How does a small protein hold on to a surface where greasy side chains lie close to charged ones? Covering hydrocarbon releases ordered water, but covering a charge is costly unless a partner replaces the water it loses. That is the problem posed by this site on a cupin domain-containing protein from an unclassified Streptomyces. Every structure and binding change here is computed from modelled interfaces, not measured.

The target sequence is MAGLVRKNFDSADETRPFRDGTGRLDLLMTNGGPVGRAVFEPGWHWTEHVGPLVGTDRCTAAHTAYMVSGRMKIVMDDGESTEYAAGDFMEVAPGHDAWVVGDEACVVLDWTGFGDYAKPRSG

The starting binder, an 89-residue minibinder, is SYSLASKKLLEKVSFFLIGVPITGADFLKFIENRIKKAKNPEIKEKLIFVRDAFLSYIEKFANGEMDFLEMYKRINRLYTEYEDAILSQ

The two are predicted to dock like this:
Amino acid sequence: MAGLVRKNFDSADETRPFRDGTGRLDLLMTNGGPVGRAVFEPGWHWTEHVGPLVGTDRCTAAHTAYMVSGRMKIVMDDGESTEYAAGDFMEVAPGHDAWVVGDEACVVLDWTGFGDYAKPRSG
Amino acid sequence: SYSLASKKLLEKVSFFLIGVPITGADFLKFIENRIKKAKNPEIKEKLIFVRDAFLSYIEKFANGEMDFLEMYKRINRLYTEYEDAILSQ
Repeated sequence: MAGLVRKNFDSADETRPFRDGTGRLDLLMTNGGPVGRAVFEPGWHWTEHVGPLVGTDRCTAAHTAYMVSGRMKIVMDDGESTEYAAGDFMEVAPGHDAWVVGDEACVVLDWTGFGDYAKPRSG
Repeated sequence: SYSLASKKLLEKVSFFLIGVPITGADFLKFIENRIKKAKNPEIKEKLIFVRDAFLSYIEKFANGEMDFLEMYKRINRLYTEYEDAILSQ
């Protein structure tokens, strides 16, 4: 495993436009696991665009992320909510809904933590 | 079926499979529902392969036969290779 990794989202290891046209993902494979740069278009809403695909009405994934641009509202299952904007660091527990606020795309860097699972095995 | 370690992994680890992070357990639930509802035999066969390969990679990591990064890369490749079948209606 290399001690230094240098990668750029503009030449990502993988790029995926969302099938419904509501966004795209650029993916980097790092030693600590994947890191994504996601673009969510105005009108994107987790329970509308993702929930039906996975069969849930709430996101159950945890997120560690950074808002590059745009605004996104996140509401927890218990009603706690906040709106994230450019420059914000984000920690989001499982059990939430999310949607883009306003007329500009939301760009998020997400390196959702994998804890000890992402660490190399000692050999 | 699969080991307890694999079950814990499926619930704790998220994968960028449909453009956003989702847990492995949610992906598995999605694929199994798609297999159940698939009417085109060719699509159904591909979905069964995806489910089985996904679970195989998860189990290999859980057993120490594959490291985490290799498992993740194979799962990503599996998804991108079969994306048309996975997302078909």

At the start, the binder's F16 lies on the target's strands, its I18 and F30 meet a target helix around L53, and its fourth helix runs past target M29, R16 and R19. Mutations always refer to the binder, and each design is built on the running best and compared with it.

We need a binder at least as good as the running best. Does V13L with F16Y clear that bar?

Result: Yes, it matches it in predicted binding. In a binder loop, L13 touches target F114 and Y117 just as valine does. On the first strand, Y16 keeps most of the phenylalanine's packing and adds hydrogen bonds to target D110. A hydroxyl gives up water to make such bonds, which may limit the return. A tie leaves the starting design in place.

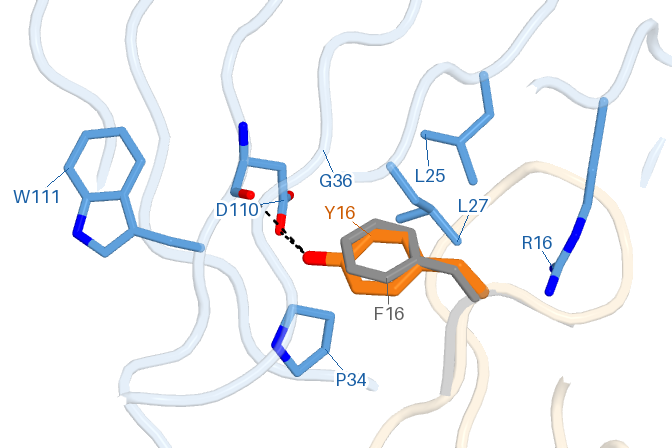
F16Y beside target L25, L27, P34 and D110, with the old side chain gray, the new one orange and target residues blue. Here and below, any dashes link polar atoms that lie close in one sampled model; the description keeps to bonds found in a majority of the models.

Does S14Q with L17F improve binding to the target?

Result: No, the prediction is roughly neutral. Both sit on the binder's first strand. Where serine only grazes the target, Q14 lies against target A61 and A62 and hydrogen-bonds to the latter's backbone. F17 reaches target L53 and V54, but position 17 loses its backbone hydrogen bond to target R16. Gains and losses may cancel, and neither mutation is kept.

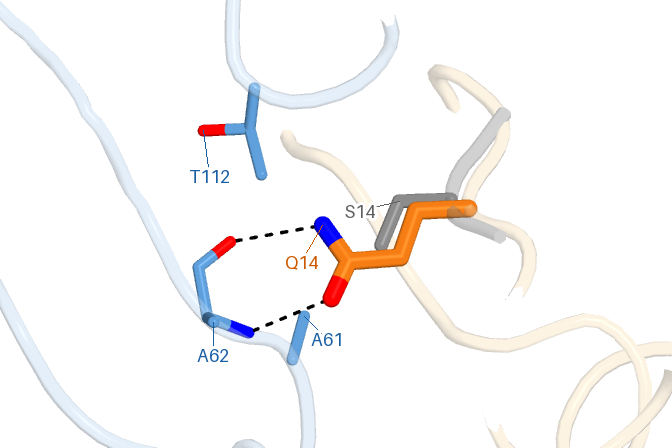
S14Q with target A61, A62 and T112.

What happens to binding if we go with G64D?

Result: Nothing much, according to the model. This loop glycine only brushes target R121, and the aspartate finds no lasting partner. An opposite charge nearby does not guarantee a salt bridge. Glycine stays.

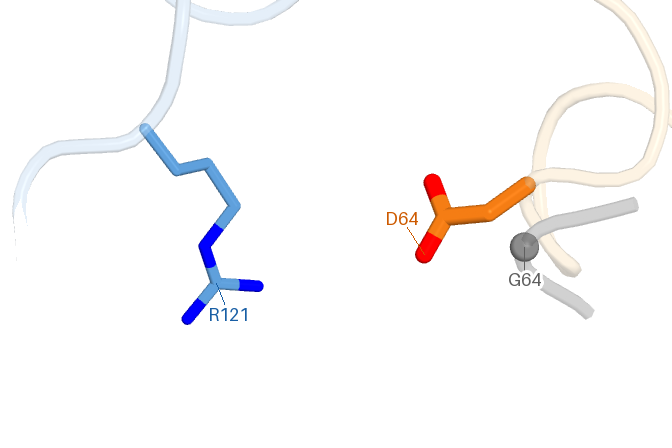
G64D with target R121.

Does the binder bind the target better with S14H and G19A?

Result: No, it is predicted to bind worse. The binder's S14 and loop residue G19 make only glancing contacts, the glycine near target R16, F18 and L25. The variant cannot be placed reliably, so there are no new contacts to explain the loss. Added bulk or lost backbone freedom could be responsible, and both mutations are dropped.

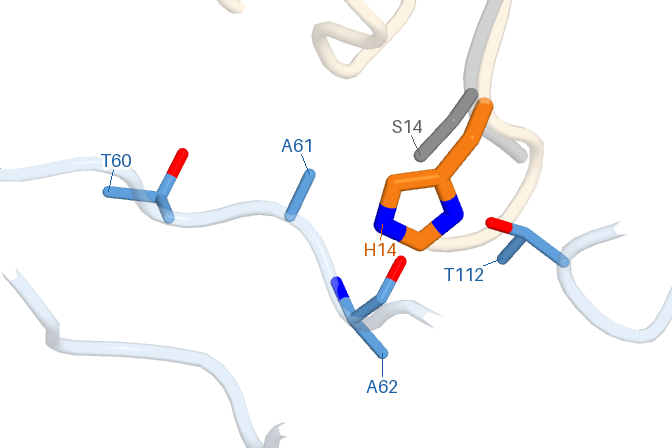
S14H with target T60, A61, A62 and T112.

Does R34F with T80D at least hold level with the running best?

Result: Yes, and it surpasses it in the prediction. On the binder's second helix, R34 has no stable contact, whereas F34 covers target L53, V54 and G55, a nonpolar patch suited to an aromatic ring. On the fourth helix, T80 hardly reaches target E14 and R16, whereas D80 forms a salt bridge with R16.

The binder also shifts, bringing its P21 against target D110 and T112 and giving up the backbone hydrogen bond from its F16 to target R16. We cannot divide the credit between the mutations, and both enter the running best.

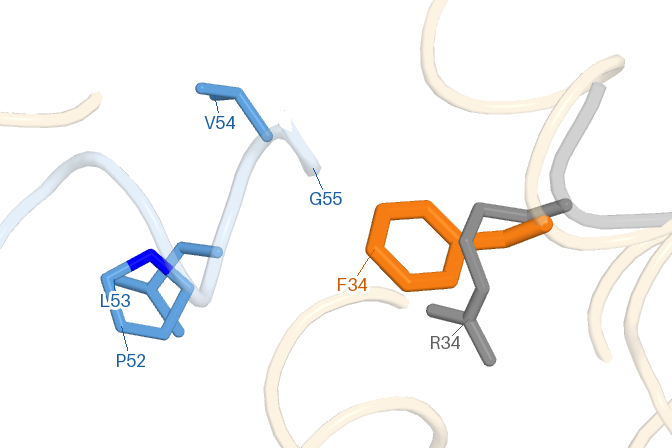
R34F with target L53, V54 and G55, the old binder laid onto the new pose.

Does Y72A with Y82L improve binding?

Result: No, it makes predicted binding far worse. Both tyrosines belong to the binder's fourth helix. Y72 rests on target L27, M29 and P34, while Y82 lies against target L53 and hydrogen-bonds to its backbone. The variant has no dependable pose. Alanine presumably lacks the reach, and leucine has no hydroxyl for that bond, but either loss could dominate. Neither mutation is kept.

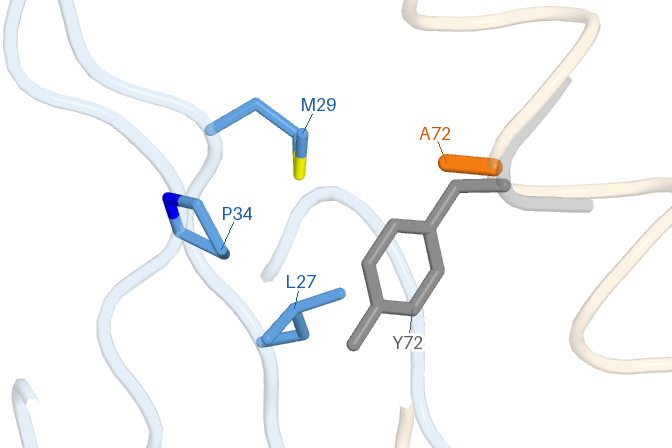
Y72A with target L27, M29 and P34, the variant laid onto the earlier design's pose.

What happens if we go with V20L?

Result: Predicted binding is roughly unchanged. On the binder's second strand, valine touches target F40, and the longer leucine also reaches target W44 and H63. This ring-lined spot seems to accept either side chain, and the extra contact brings no evident benefit. Valine remains.

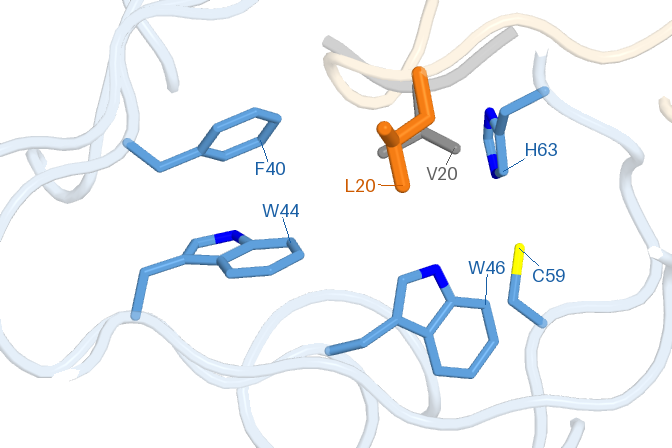
V20L with target F40, W44 and H63.

Does the binder bind better with L9R?

Result: No, it is expected to bind about the same. In the current pose, L9 on the binder's first helix has no regular contact with the target. Arginine stretches to target P120, and binder S14 gains a backbone hydrogen bond to target Y117. These peripheral additions appear to be worth little, so leucine stays.

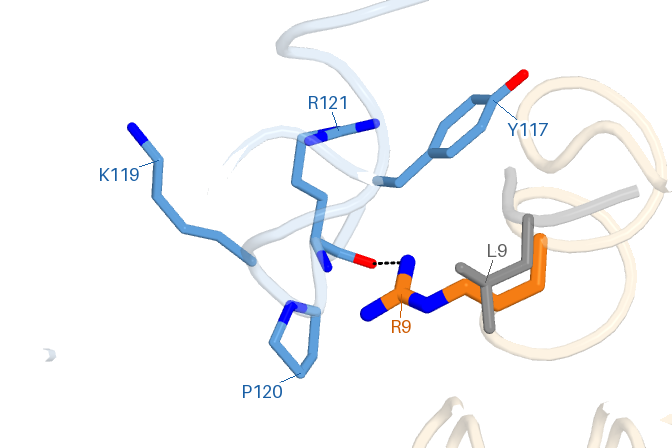
L9R with target Y117, K119, P120 and R121.

Does F16L with F30R clear the bar set by the running best?

Result: No, it is predicted to fall far short. The binder's F16 spreads across target L25, L27, P34, G36 and D110, and its F30, on the second helix, covers target V54. The model finds no convincing placement for the variant. Leucine offers less surface than the ring, and arginine would bring a charge to a greasy patch. Either could be costly, and both are rejected.

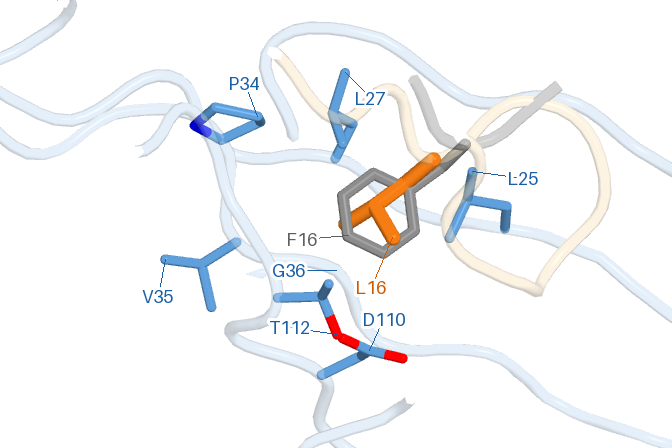
F16L with target L25, L27, P34, G36 and D110.

Does Y72R improve binding to the target?

Result: Yes, the model says it does. Arginine gives up the tyrosine's contacts with target L27 and P34, but still lies along target M29 and adds a salt bridge to target E14. A hydrocarbon stem with a charged tip suits a place where methionine neighbors glutamate. Elsewhere, binder K12 pairs with target D116. This mutation acts alone, so it earns the credit and joins the running best.

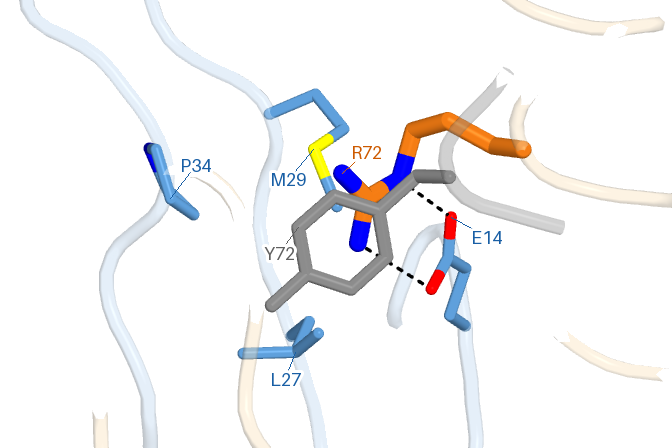
Y72R with target E14, L27, M29 and P34.

What happens to binding if we now go with R72M?

Result: Computed binding gets weaker. Methionine keeps the contact with target M29 but cannot form the salt bridge to target E14. The hydrogen bond from binder N76 to E14 also goes, as does the pairing of binder K12 with target D116. The comparison suggests that arginine's charge matters beyond its length, and R72 stays.

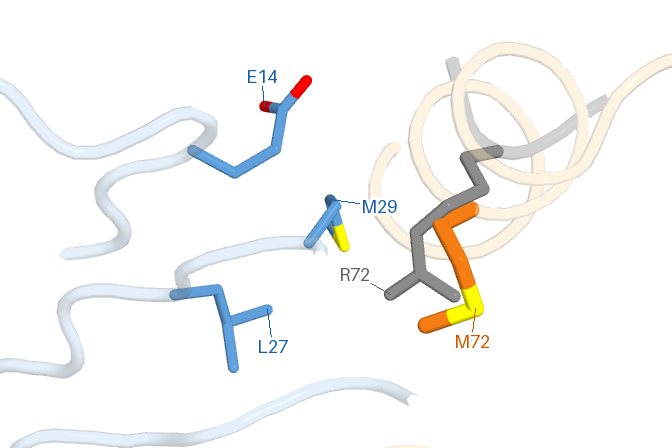
R72M with target E14, L27 and M29.

Does the binder bind the target better with I18F and F30I?

Result: Yes, better in the prediction. In a binder loop, I18 touches target F18, V50 and L53, while the new phenylalanine touches only L53. At binder position 30, isoleucine keeps the contact with target V54. Nearby, binder V20 gains target W46 and binder P21 gains target A61, although the salt bridge to target D116 is lost.

Moving the ring from one position to the other may let the binder's second strand settle more snugly, but the mutated residues' own contacts do not explain the gain. Both mutations are carried forward.

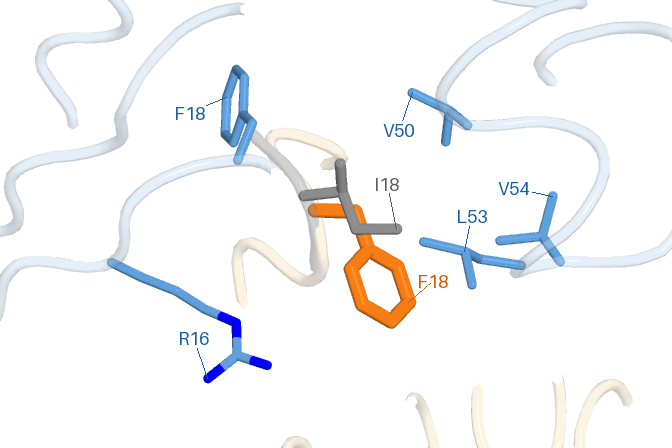
I18F with target F18, V50, L53 and V54.

Is V13L with I30V at least as good as the running best?

Result: No, its predicted binding is far weaker. Binder V13 sits on target T112 and G113, and leucine moves to target Y117 instead. The smaller V30 still touches target V54, but the second strand loses target W46 and A61, and binder N76 trades target E14 for R16. V13L was tolerated earlier, with another partner mutation and in another pose, so we cannot assign the blame. The running best stands.

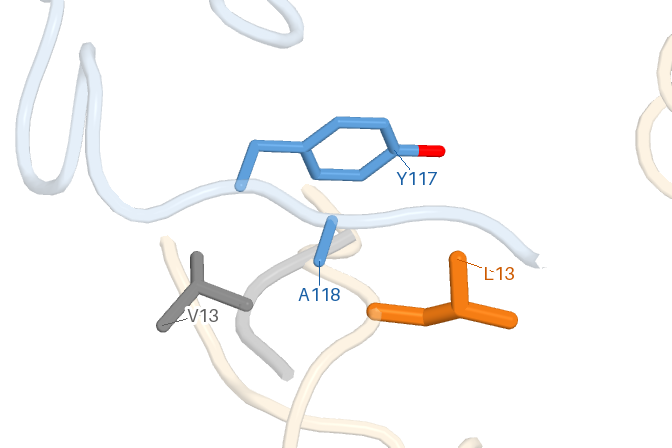
V13L with target Y117 and A118, the old binder laid onto the new pose.

Does L9I improve binding?

Result: No, it makes modelled binding worse. Neither side chain holds a contact with the target, so direct contacts offer no explanation. Yet binder V13 loses target G113, and the second strand again loses target W46 and A61. Isoleucine branches close to the backbone and may disturb how the first helix sits within the binder, an effect the unbranched start of leucine or arginine would avoid. L9 stays.

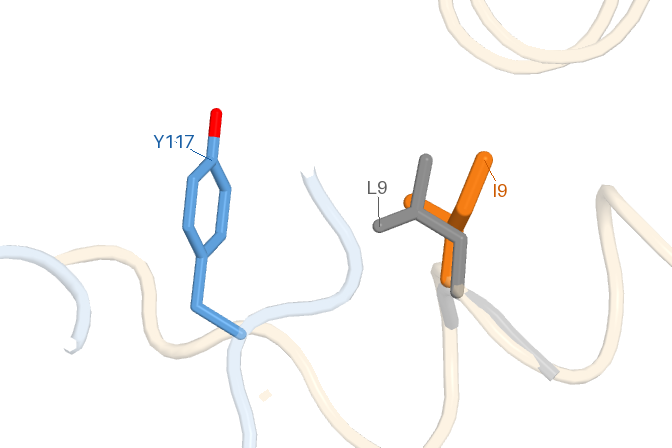
L9I with target Y117.

What happens to binding if we go with G19E and L87D?

Result: It is predicted to weaken. Glutamate replaces the binder's barely engaged glycine and pushes against target F18, F40 and V50, poor company for a charge. On the fourth helix, D87 gains a salt bridge to target R19 but gives up the leucine's packing on R19 and L53. Burying a charge and shedding nonpolar contact may outweigh the new ion pair. Neither mutation is kept.

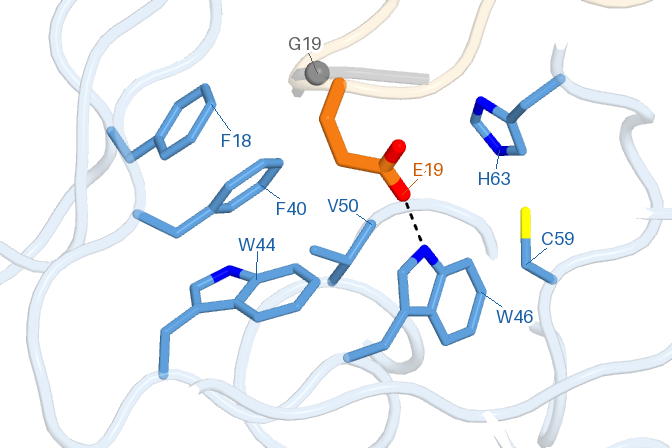
G19E with target F18, F40 and V50.

Does the binder bind the target better with S14V and I22H?

Result: No, far worse by the model's estimate. Like the serine, V14 only skims the target near its P34, and binder position 22 on the second strand has no persistent contact with either side chain. The losses lie elsewhere: binder K12 leaves target Y117, V13 leaves target G113, and V20 leaves target W46. The mutations may alter the binder's own strands, though the contacts cannot establish that. Both are dropped.

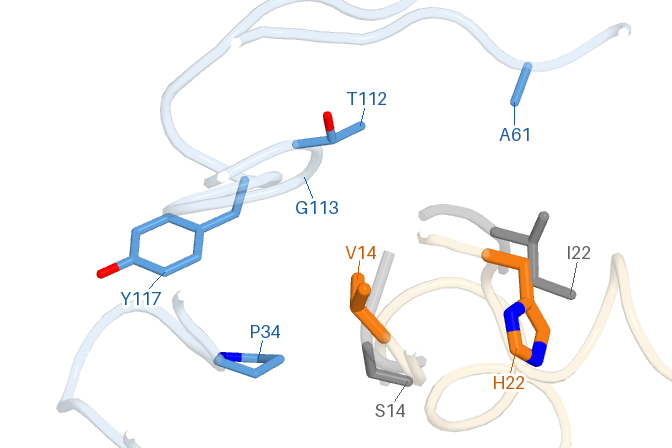
S14V and I22H with target P34, A61, T112, G113 and Y117.

The overall best design carries I18F, F30I, R34F, Y72R and T80D. It is predicted to bind far better than the start, with a confidently modelled interface.

Its sequence is SYSLASKKLLEKVSFFLFGVPITGADFLKIIENFIKKAKNPEIKEKLIFVRDAFLSYIEKFANGEMDFLEMRKRINRLYDEYEDAILSQ

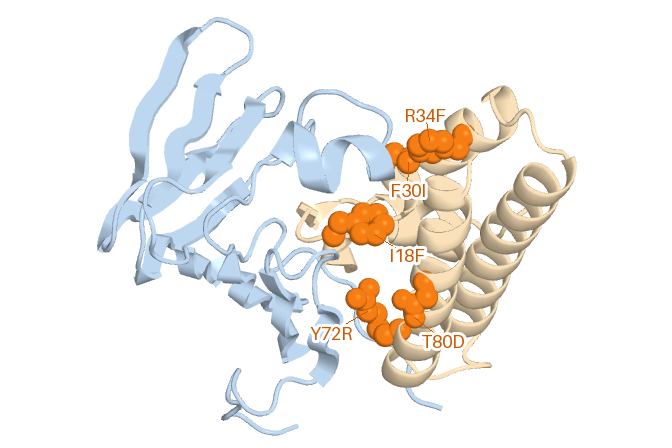
The whole final complex, with the target pale blue, the binder pale orange and the side chains that differ from the start as orange spheres.

So what does this target want? The predictions favor nonpolar cover over target L53 and V54, supplied by binder F18, I30, F34, I86 and L87, with Y82 hydrogen-bonding to the L53 backbone. They favor an aromatic ring at binder position 16 over target L25, L27 and P34, and compact nonpolar residues at 13, 20 and 21 against target G113, W46 and H63 respectively.

Along the fourth helix, they favor complementary polar groups: binder R72 and N76 for target E14, D80 for target R16, and E83 for target R19. The case for arginine at 72 is the clearest, since it is tested alone.

The predictions argue against removing that charge or putting isoleucine at binder position 9. More tentatively, because the mutations come in pairs, they discourage charges at 19, 30 and 87, any replacement of G19, and smaller side chains at 16 and 82. An added contact alone is a poor guide: the favored designs match each patch's chemistry while keeping the rest of the binder seated.